A lone histidine, set on a strand beside the target's final helix, marked the site addressed by this nanobody. Around it lay valines and leucines, bordered by glutamates and arginines. The target was a DRBM domain-containing protein from the fungal family Omphalotaceae, and the sequence used may represent just one of its domains. Nothing here was measured at the bench: the structures and all changes in affinity were computed.

Target sequence: MNPILPSPLISTISLSMDEFVHALNNLAQSRHLTVYYSDTHTGTQHAGVWLSIVYINGVEHGRGTGTSRKDAHAAAAKEALRVLELV

Starting nanobody: QVQLVESGGGVVQAGGSLRLSCAASGSTFRSQAMAWYRQAPGNVRRLVAAIRPTGGRANYEDSVRGRFTISRDNAENTVSLQMNSLKPEDTAIYYCNVLVPLRPSRRGDLSWGQGTQVTVSS

Predicted starting complex, target first:
């Protein structure tokens, strides 16, 4: 097991897509940061694509796409977690 | 007021290079992670690259990884973006700012500079 980034999220457990949103919320709460998602859907309901952009204190920290809002949120949160490791 | 002044933009052919610079004023520059953002026509401003306060380690959006390099000079209070192998898709106004604003807000509480235009022709 490669040592997981000094992120509090990764010790011995791989994160699932659902866990990225939870991890971002927890990190943001501990640092007193505001998390906000902007979700946009394009295409038909059956064949469309979701784009989610996540903002930390009003500044974009990640974005992701998916066939569901949930998957787009998770992809955006994963990127934001990576960016927040710089702080 | 604290100001951020972007420079170094211009018109360049695809495959070319440009180096952007950002002059920051203010005593907290060295304690803040910094970032470059860009806004293409008809789009919202998007994060391009970010660098930690001490320099060195950085993060890049996937479309620029390997082509762009963010760096900082804390003695001169500057942040730079070296852009190589430029593509027409990189055409945008480029802005610098802090990565994480100090005040929690859903809208953000950042003042943005005028930015610097980069135009990449094919």
């Amino acid at each position: 097991m490669n040592p997981i980034l000094p992120s509090p999220l990764i010790s011995t457990i791989s994160l699932s897509m659902d866990e990225f949103v939870h991890a971002l919320n927890n990190l943001a709460q501990s640092r007193h940061l505001t998390v906000y998602y902007s979700d946009t859907h394009t295409g038909t309901q059956h064949a469309g694509v979701w784009l989610s952009i996540v903002y930390i204190n009003g500044v974009e920290h990640g974005r992701g796409t998916g066939t569901s809002r949930k998957d787009a949120h998770a992809a955006a949160a994963k990127e934001a977690l990576r960016v927040l490791e710089l702080v | 007021q604290v100001q951020l002044v972007e420079s170094g933009g211009g018109v360049v052919q695809a495959g070319g290079s440009l180096r952007l610079s950002c002059a920051a004023s203010g005593s907290t520059f060295r304690s803040q992670a910094m970032a470059w953002y860009r806004q293409a026509p008809g789009n919202v401003r998007r994060l391009v690259a970010a660098i930690r306060p001490t320099g060195g380690r950085a993060n890049y959006e996937d479309s620029v990884r390997g082509r762009f390099t963010i760096s900082r000079d804390n003695a001169e209070n500057t942040v730079s973006l070296q852009m190589n192998s430029l593509k027409p898709e990189d055409t945008a106004i480029y802005y610098c700012n802090v990565l994480v604003p100090l005040r929690p807000s859903r809208r953000g509480d950042l003042s943005w500079g005028q930015g610097t235009q980069v135009t990449v022709s094919s």

Residues are numbered consecutively along each chain, without an antibody numbering scheme. In the starting model, the nanobody's framework lay against the target's strand: Tyr37 met target Val59, Arg46 met target Glu60 and Arg63, and Leu47 reached both the histidine, His61, and Val83 on the target's helix. From CDR2, Arg52, Arg57 and Asn59 gathered around target Leu86. In CDR3, Leu99 rested on target Val83 and Leu86, Val100 touched target Leu33 and Leu84, and the backbone of Pro101 hydrogen-bonded to target Asn57. A script chose swaps in the nanobody, and each trial was compared with the best design up to that point, the incumbent.

The first trial, Arg103Ser, replaced a CDR3 arginine that had no lasting contact with the target. The swap was expected to enhance affinity, and the variant became the incumbent. The backbones of Ser103 and nanobody Pro101 now hydrogen-bonded to target Arg31, and Pro101 also settled against target Ile56 and His61. Because the new hydrogen bonds used the main chain, the serine hydroxyl was probably not the point. Removing a long, positive side chain may simply have let the loop approach a target arginine.

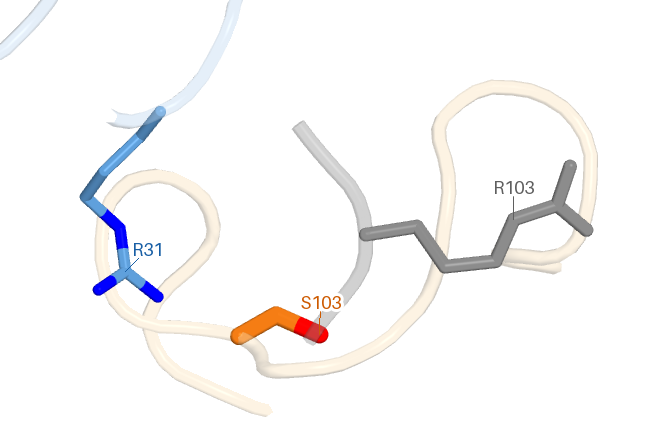
Arg103Ser near target Arg31, with the old nanobody laid onto the new pose and, as in all close-ups, the old side chain gray, the new one orange and target residues blue. Throughout, dashed lines are the polar contacts of just the one model drawn; the text goes by what most predictions agree on, which may be fewer bonds.

Leu99Phe put an aromatic ring in place of a CDR3 leucine that, in the incumbent, lay against target Leu84. Expected affinity fell sharply. The variant could not be docked with confidence, so it offered no contacts to interpret. Phenylalanine is hydrophobic like leucine, but its larger, rigid ring may not have fitted beside the helix.

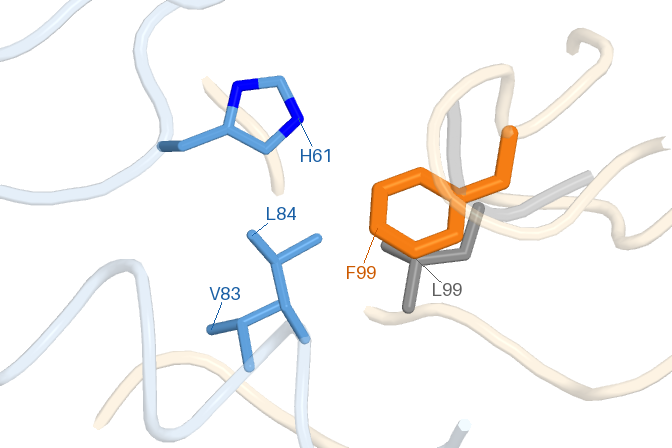
Leu99Phe, shown with target His61, Val83 and Leu84.

In CDR2, Asn59Asp gave a negative charge to a position that touched target Val83. This trial was expected to enhance affinity, and the aspartate was carried forward alongside Ser103. Asp59 kept the Val83 contact, lay against target Arg82 and formed a salt bridge with it. Meanwhile, nanobody Leu99 moved from target Leu84 to Val83, and Pro101 gave up its contacts with target Arg31 and Ile56. Asparagine and aspartate are almost the same shape, so the likeliest source of the gain was the pairing of charges.

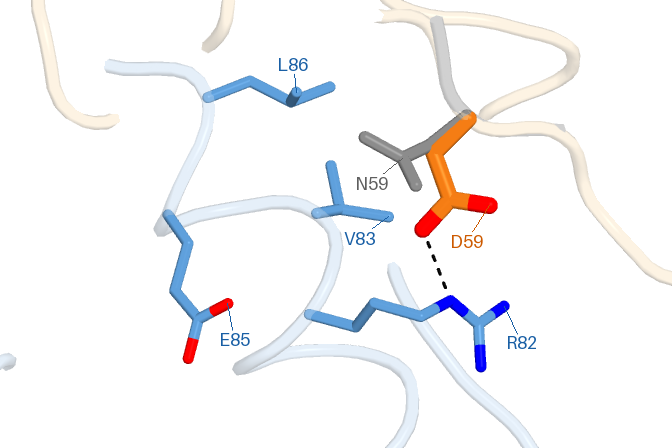
Asn59Asp, shown with target Arg82, Val83, Glu85 and Leu86.

Nearby in CDR2, Arg57Leu exchanged an arginine that formed a salt bridge with target Glu85 and also rested on target Leu86. The model expected the swap to reduce affinity. Leu57 still lay against Leu86 but had no charge to offer Glu85. Nanobody Asp59 traded target Val83 for Leu86, and Pro101 picked up target Ile56 and His61. Arginine can supply both a hydrocarbon stem and a charged tip, and leucine apparently replaced only the stem.

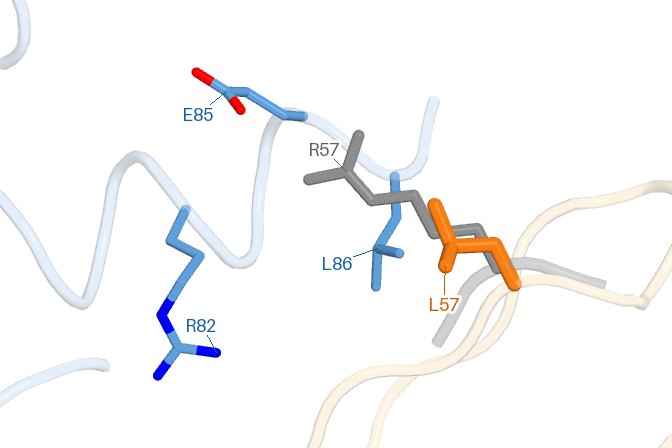
Arg57Leu, shown with target Arg82, Glu85 and Leu86.

Ala50Ser added a hydroxyl to a CDR2 alanine that only grazed target Val83 and Leu86. Small as it was, the change was expected to reduce affinity greatly. Ser50 brushed the same residues, while the salt bridge between nanobody Arg57 and target Glu85 disappeared. A hydroxyl facing nonpolar side chains might shed water without finding a new partner, though the contacts did not fully explain so large an effect.

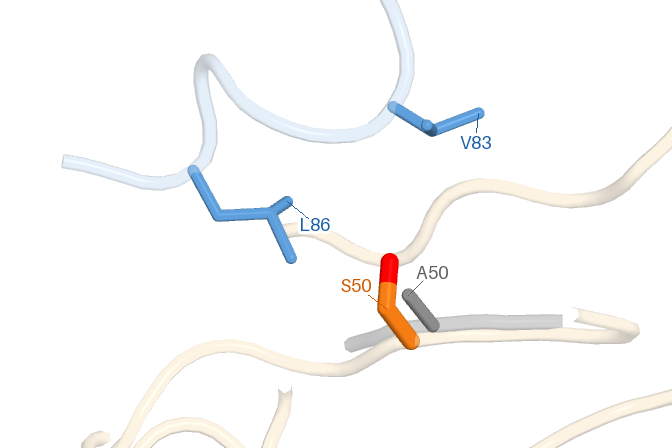
Ala50Ser, shown with target Val83 and Leu86.

Leu99Tyr returned to the CDR3 leucine, which now sat against target Val83 and Val87. A large reduction in affinity was expected, and no dependable binding geometry emerged. Tyrosine has the bulk of phenylalanine plus a polar tip, so a poor fit among these aliphatic side chains was again a plausible cause.

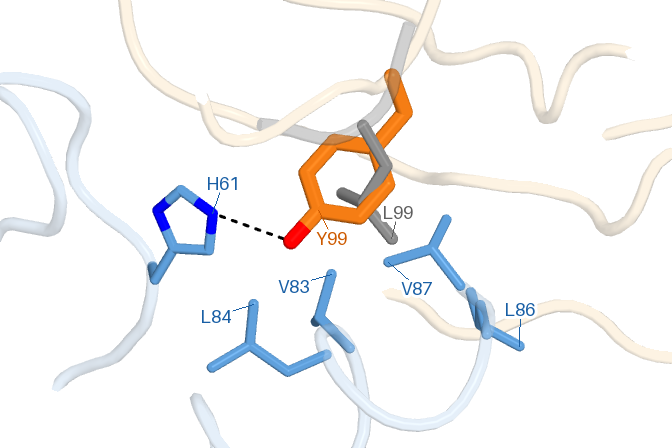
Leu99Tyr, shown with target His61, Val83, Leu84, Leu86 and Val87.

Leu99Phe was then tried in the incumbent carrying Asp59, where the leucine's partners were target Val83 and Val87. Here too the swap was expected to reduce affinity severely, and the placement of the nanobody was uncertain. The agreement between backgrounds suggested that the ring itself was the difficulty, even without tyrosine's hydroxyl.

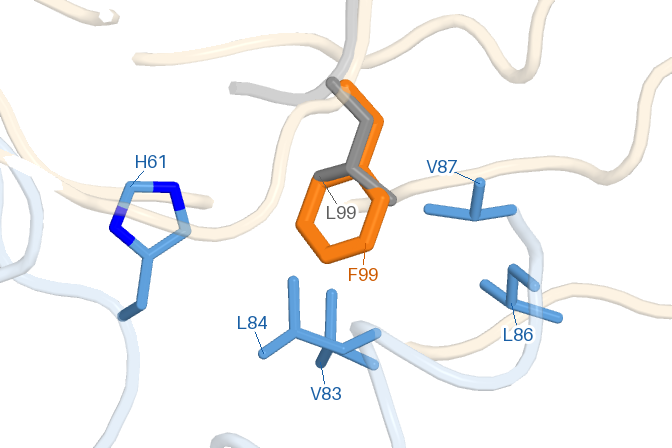
Leu99Phe with the variant laid onto the earlier design's pose, shown with target His61, Val83, Leu84, Leu86 and Val87.

Further along CDR3, Leu102Trp enlarged a side chain that touched Val87, the target's terminal residue. Expected affinity dropped steeply. With no reliable model of the complex, the cause remained open, but the broad indole may have needed more room than the loop could provide in its bound position.

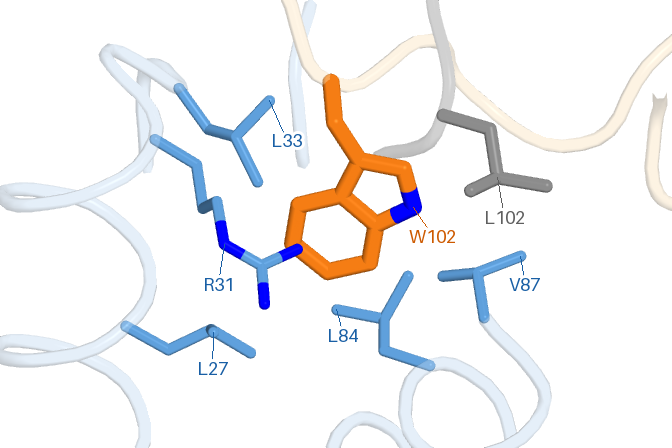
Leu102Trp, shown with target Leu27, Arg31, Leu33, Leu84 and Val87.

Pro101Thr replaced a CDR3 proline that made only glancing contact with target Leu33. The trial was expected to reduce affinity. Yet Thr101 lay against target Leu33, Ile56 and Leu84, although nanobody Asp59 lost touch with target Val83. Proline's ring restricts the backbone, and the added contact may not have repaid the cost of a more flexible loop.

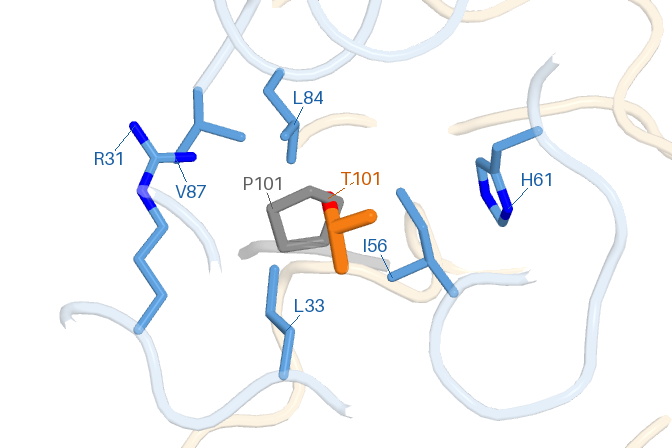
Pro101Thr, shown with target Arg31, Leu33, Ile56, His61, Leu84 and Val87.

Pro101Val offered a nonpolar side chain of threonine's shape in place of the same proline, with its faint touch on target Leu33. Affinity was again expected to decline. Val101 reached target Ile56 and Leu84, and nanobody Arg52 gained a hydrogen bond to the backbone of target Glu85. These contacts did not account for the result. Since polar and nonpolar replacements both fell short, the proline probably mattered for the shape it gave the loop.

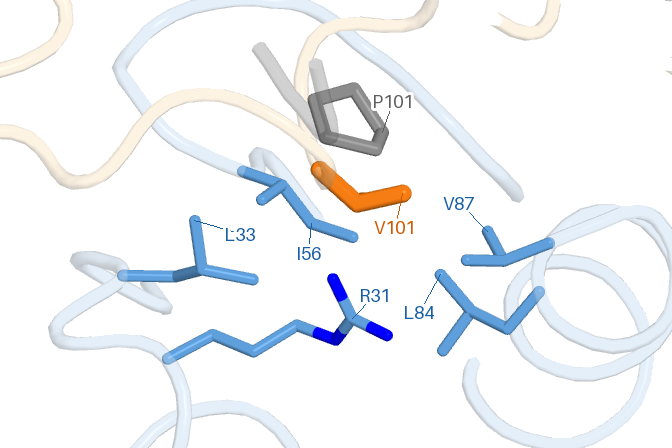
Pro101Val, shown with target Arg31, Leu33, Ile56, Leu84 and Val87.

In CDR1, Ala33Glu altered an alanine at the fringe of target Leu86 and Val87. The swap was expected to reduce affinity by a wide margin, and the model could not settle on a bound arrangement. A longer, charged side chain would plausibly be awkward against this hydrophobic end of the target, whether through crowding or through loss of hydration.

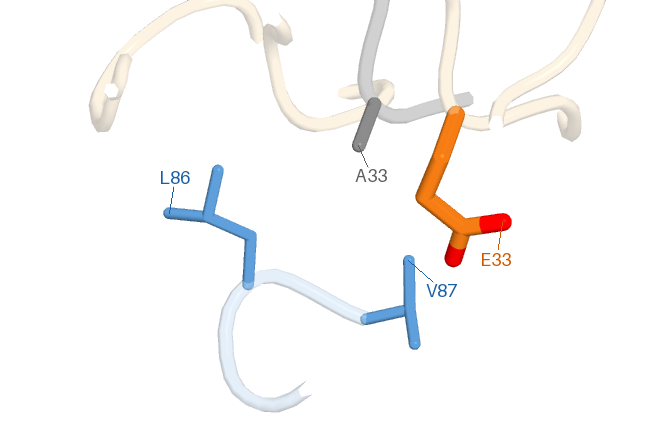
Ala33Glu, shown with target Leu86 and Val87.

Arg57Pro revisited the CDR2 arginine that paired with target Glu85 and leaned on target Leu86. Lower affinity was expected. Pro57 could not form the salt bridge and scarcely reached Leu86. Whatever rigidity the ring supplied, it seemed not to make up for the arginine's charge and length.

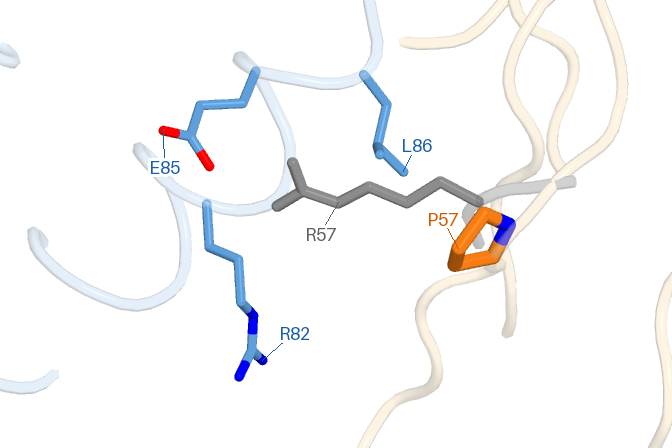
Arg57Pro, shown with target Arg82, Glu85 and Leu86.

Leu102Glu placed a carboxylate where the CDR3 leucine had met target Val87. This was expected to reduce affinity. The nanobody shifted on the target, leaving Glu102 in only marginal contact with target Asn57. In CDR3, Leu99 gained target His61, and Pro101 gained target Asn57 and Val59. In the framework, Tyr37 lost its hydrogen bond and packing with His61, and Val44 parted from target Tyr55. Taken with the tryptophan trial, this suggested that a moderately sized nonpolar residue at 102 helped keep the nanobody seated.

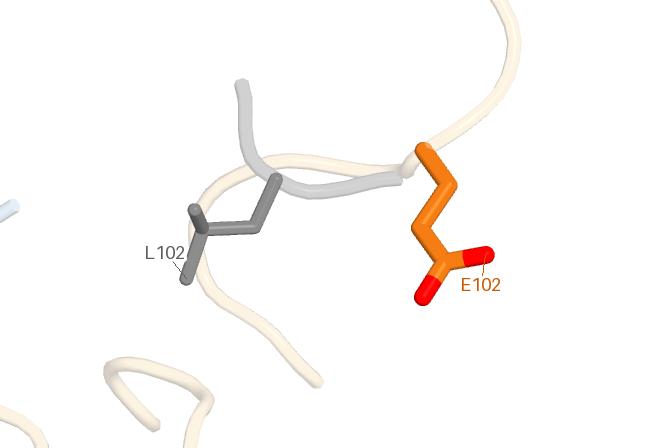
Leu102Glu with the old nanobody laid onto the new pose, where no target residue was close enough to be drawn.

Arg57Ile substituted a branched hydrocarbon for the arginine that engaged target Glu85 and Leu86. Affinity was expected to fall substantially. Ile57 made no salt bridge and hardly met Leu86. Nanobody Asp59 lost target Val83, while Pro101 gained target Ile56 and His61. Every replacement tried at 57 had removed the charge pair, the likely shared cause, but the contacts did not show why isoleucine fared worse than proline.

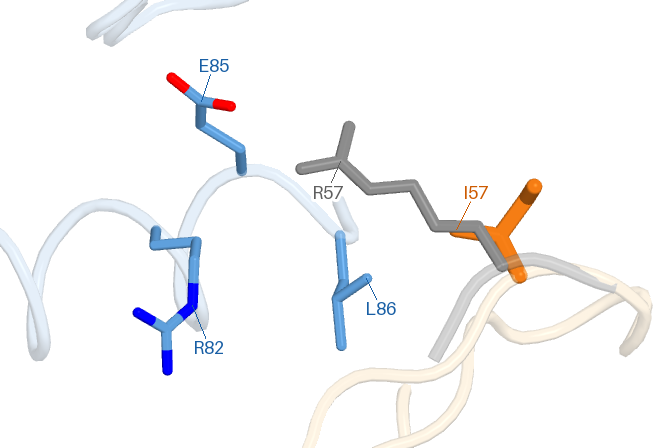
Arg57Ile, shown with target Arg82, Glu85 and Leu86.

Leu99Asn exchanged the leucine against target Val83 and Val87 for a polar residue of similar size. The expected reduction in affinity was large. Asn99 merely skimmed target His61 and Leu84, and nanobody Tyr37 lost its hydrogen bond and packing with His61. The backbones of nanobody Pro101 and Ser103 did hydrogen-bond to target Arg31, and Pro101 touched target Ile56. These additions apparently could not replace the hydrophobic contact with the valines.

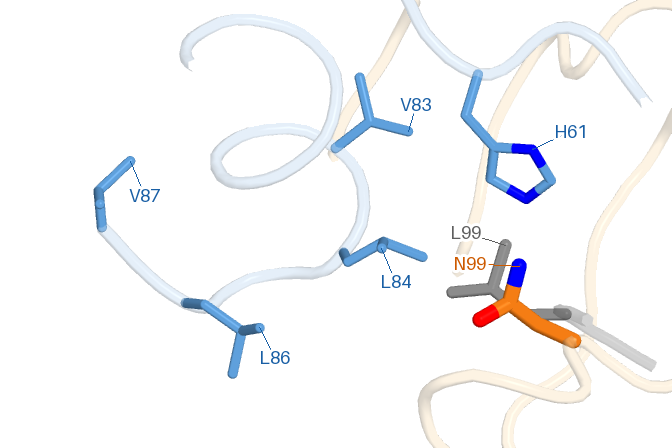
Leu99Asn, shown with target His61, Val83, Leu84, Leu86 and Val87.

Leu99Gln presented a longer amide in place of the leucine on target Val83 and Val87. It too was expected to reduce affinity heavily, and it yielded no trustworthy complex. With both rings and amides disfavored, position 99 appeared to call for leucine's combination of modest size and nonpolar surface.

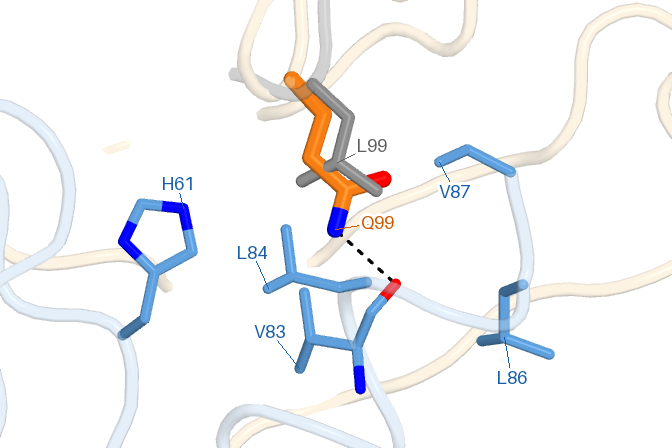
Leu99Gln, shown with target His61, Val83, Leu84, Leu86 and Val87.

Val100Pro changed the next CDR3 residue, a valine that in the incumbent rested on target His61. The swap was expected to enhance affinity, and it was kept. Pro100 lay against target Leu33 and Leu84, while nanobody Leu99 added Leu84 and Pro101 came to rest on target Val59 and His61. Nanobody Tyr37 surrendered its hydrogen bond and packing with His61, which were evidently dispensable in this design. Consecutive prolines probably stiffened the loop in a shape suited to the hydrophobic surface between helix and strand.

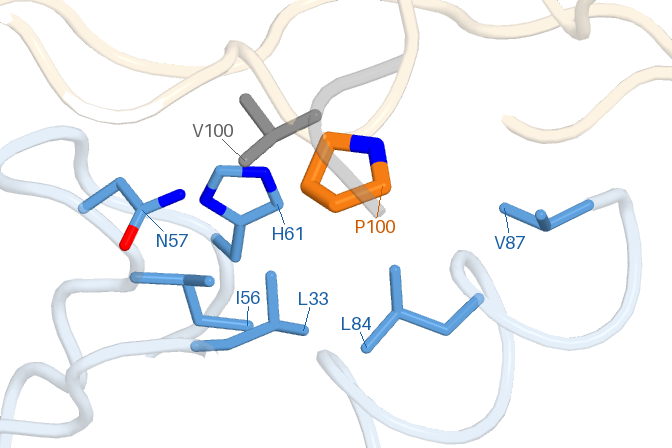
Val100Pro, shown with target Leu33, Ile56, Asn57, His61, Leu84 and Val87.

That incumbent, Asn59Asp + Val100Pro + Arg103Ser, was the best design overall. Its interface was modelled with confidence, and it was expected to have much higher affinity than the starting nanobody.

Final nanobody: QVQLVESGGGVVQAGGSLRLSCAASGSTFRSQAMAWYRQAPGNVRRLVAAIRPTGGRADYEDSVRGRFTISRDNAENTVSLQMNSLKPEDTAIYYCNVLPPLSPSRRGDLSWGQGTQVTVSS

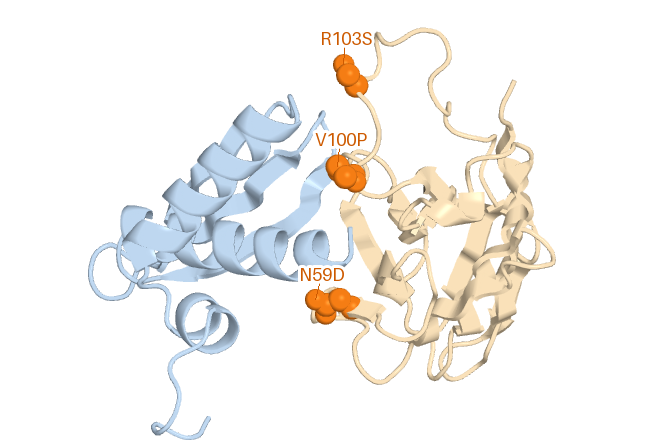
The whole final complex, with the target pale blue, the nanobody pale orange and the side chains that differ from the start as orange spheres.

In the final model, the nanobody's framework ran along the target's strand. Arg45 and Leu47 made backbone-to-backbone hydrogen bonds with target Glu60, Arg46 formed a salt bridge with the same glutamate, and Tyr37 and Trp112 rested on target Val59. Nanobody Arg46, Asp62 and Arg65 remained near like charges, at target Arg63, Glu79 and Arg82 respectively. None of these framework positions was varied, so their individual importance went untested.

The predictions favored a binder that covered the target's hydrophobic patch with compact nonpolar side chains and answered the charges on its helix. That meant Leu99 against target Val83, Leu84 and Val87, followed by prolines at 100 and 101 facing target Leu33, Leu84, Val59 and His61. Asp59 opposite target Arg82 and Arg57 opposite target Glu85 supplied the salt bridges. Alanine was preferred at nanobody positions 33 and 50, leucine at 102, and serine over arginine at 103, although Ser103 made no steady contact in the final complex. The predictions weighed against aromatic bulk at 99 or 102, polar or charged groups at 33, 50, 99 or 102, and any of the tested replacements for Arg57 or Pro101, even those that brought new contacts.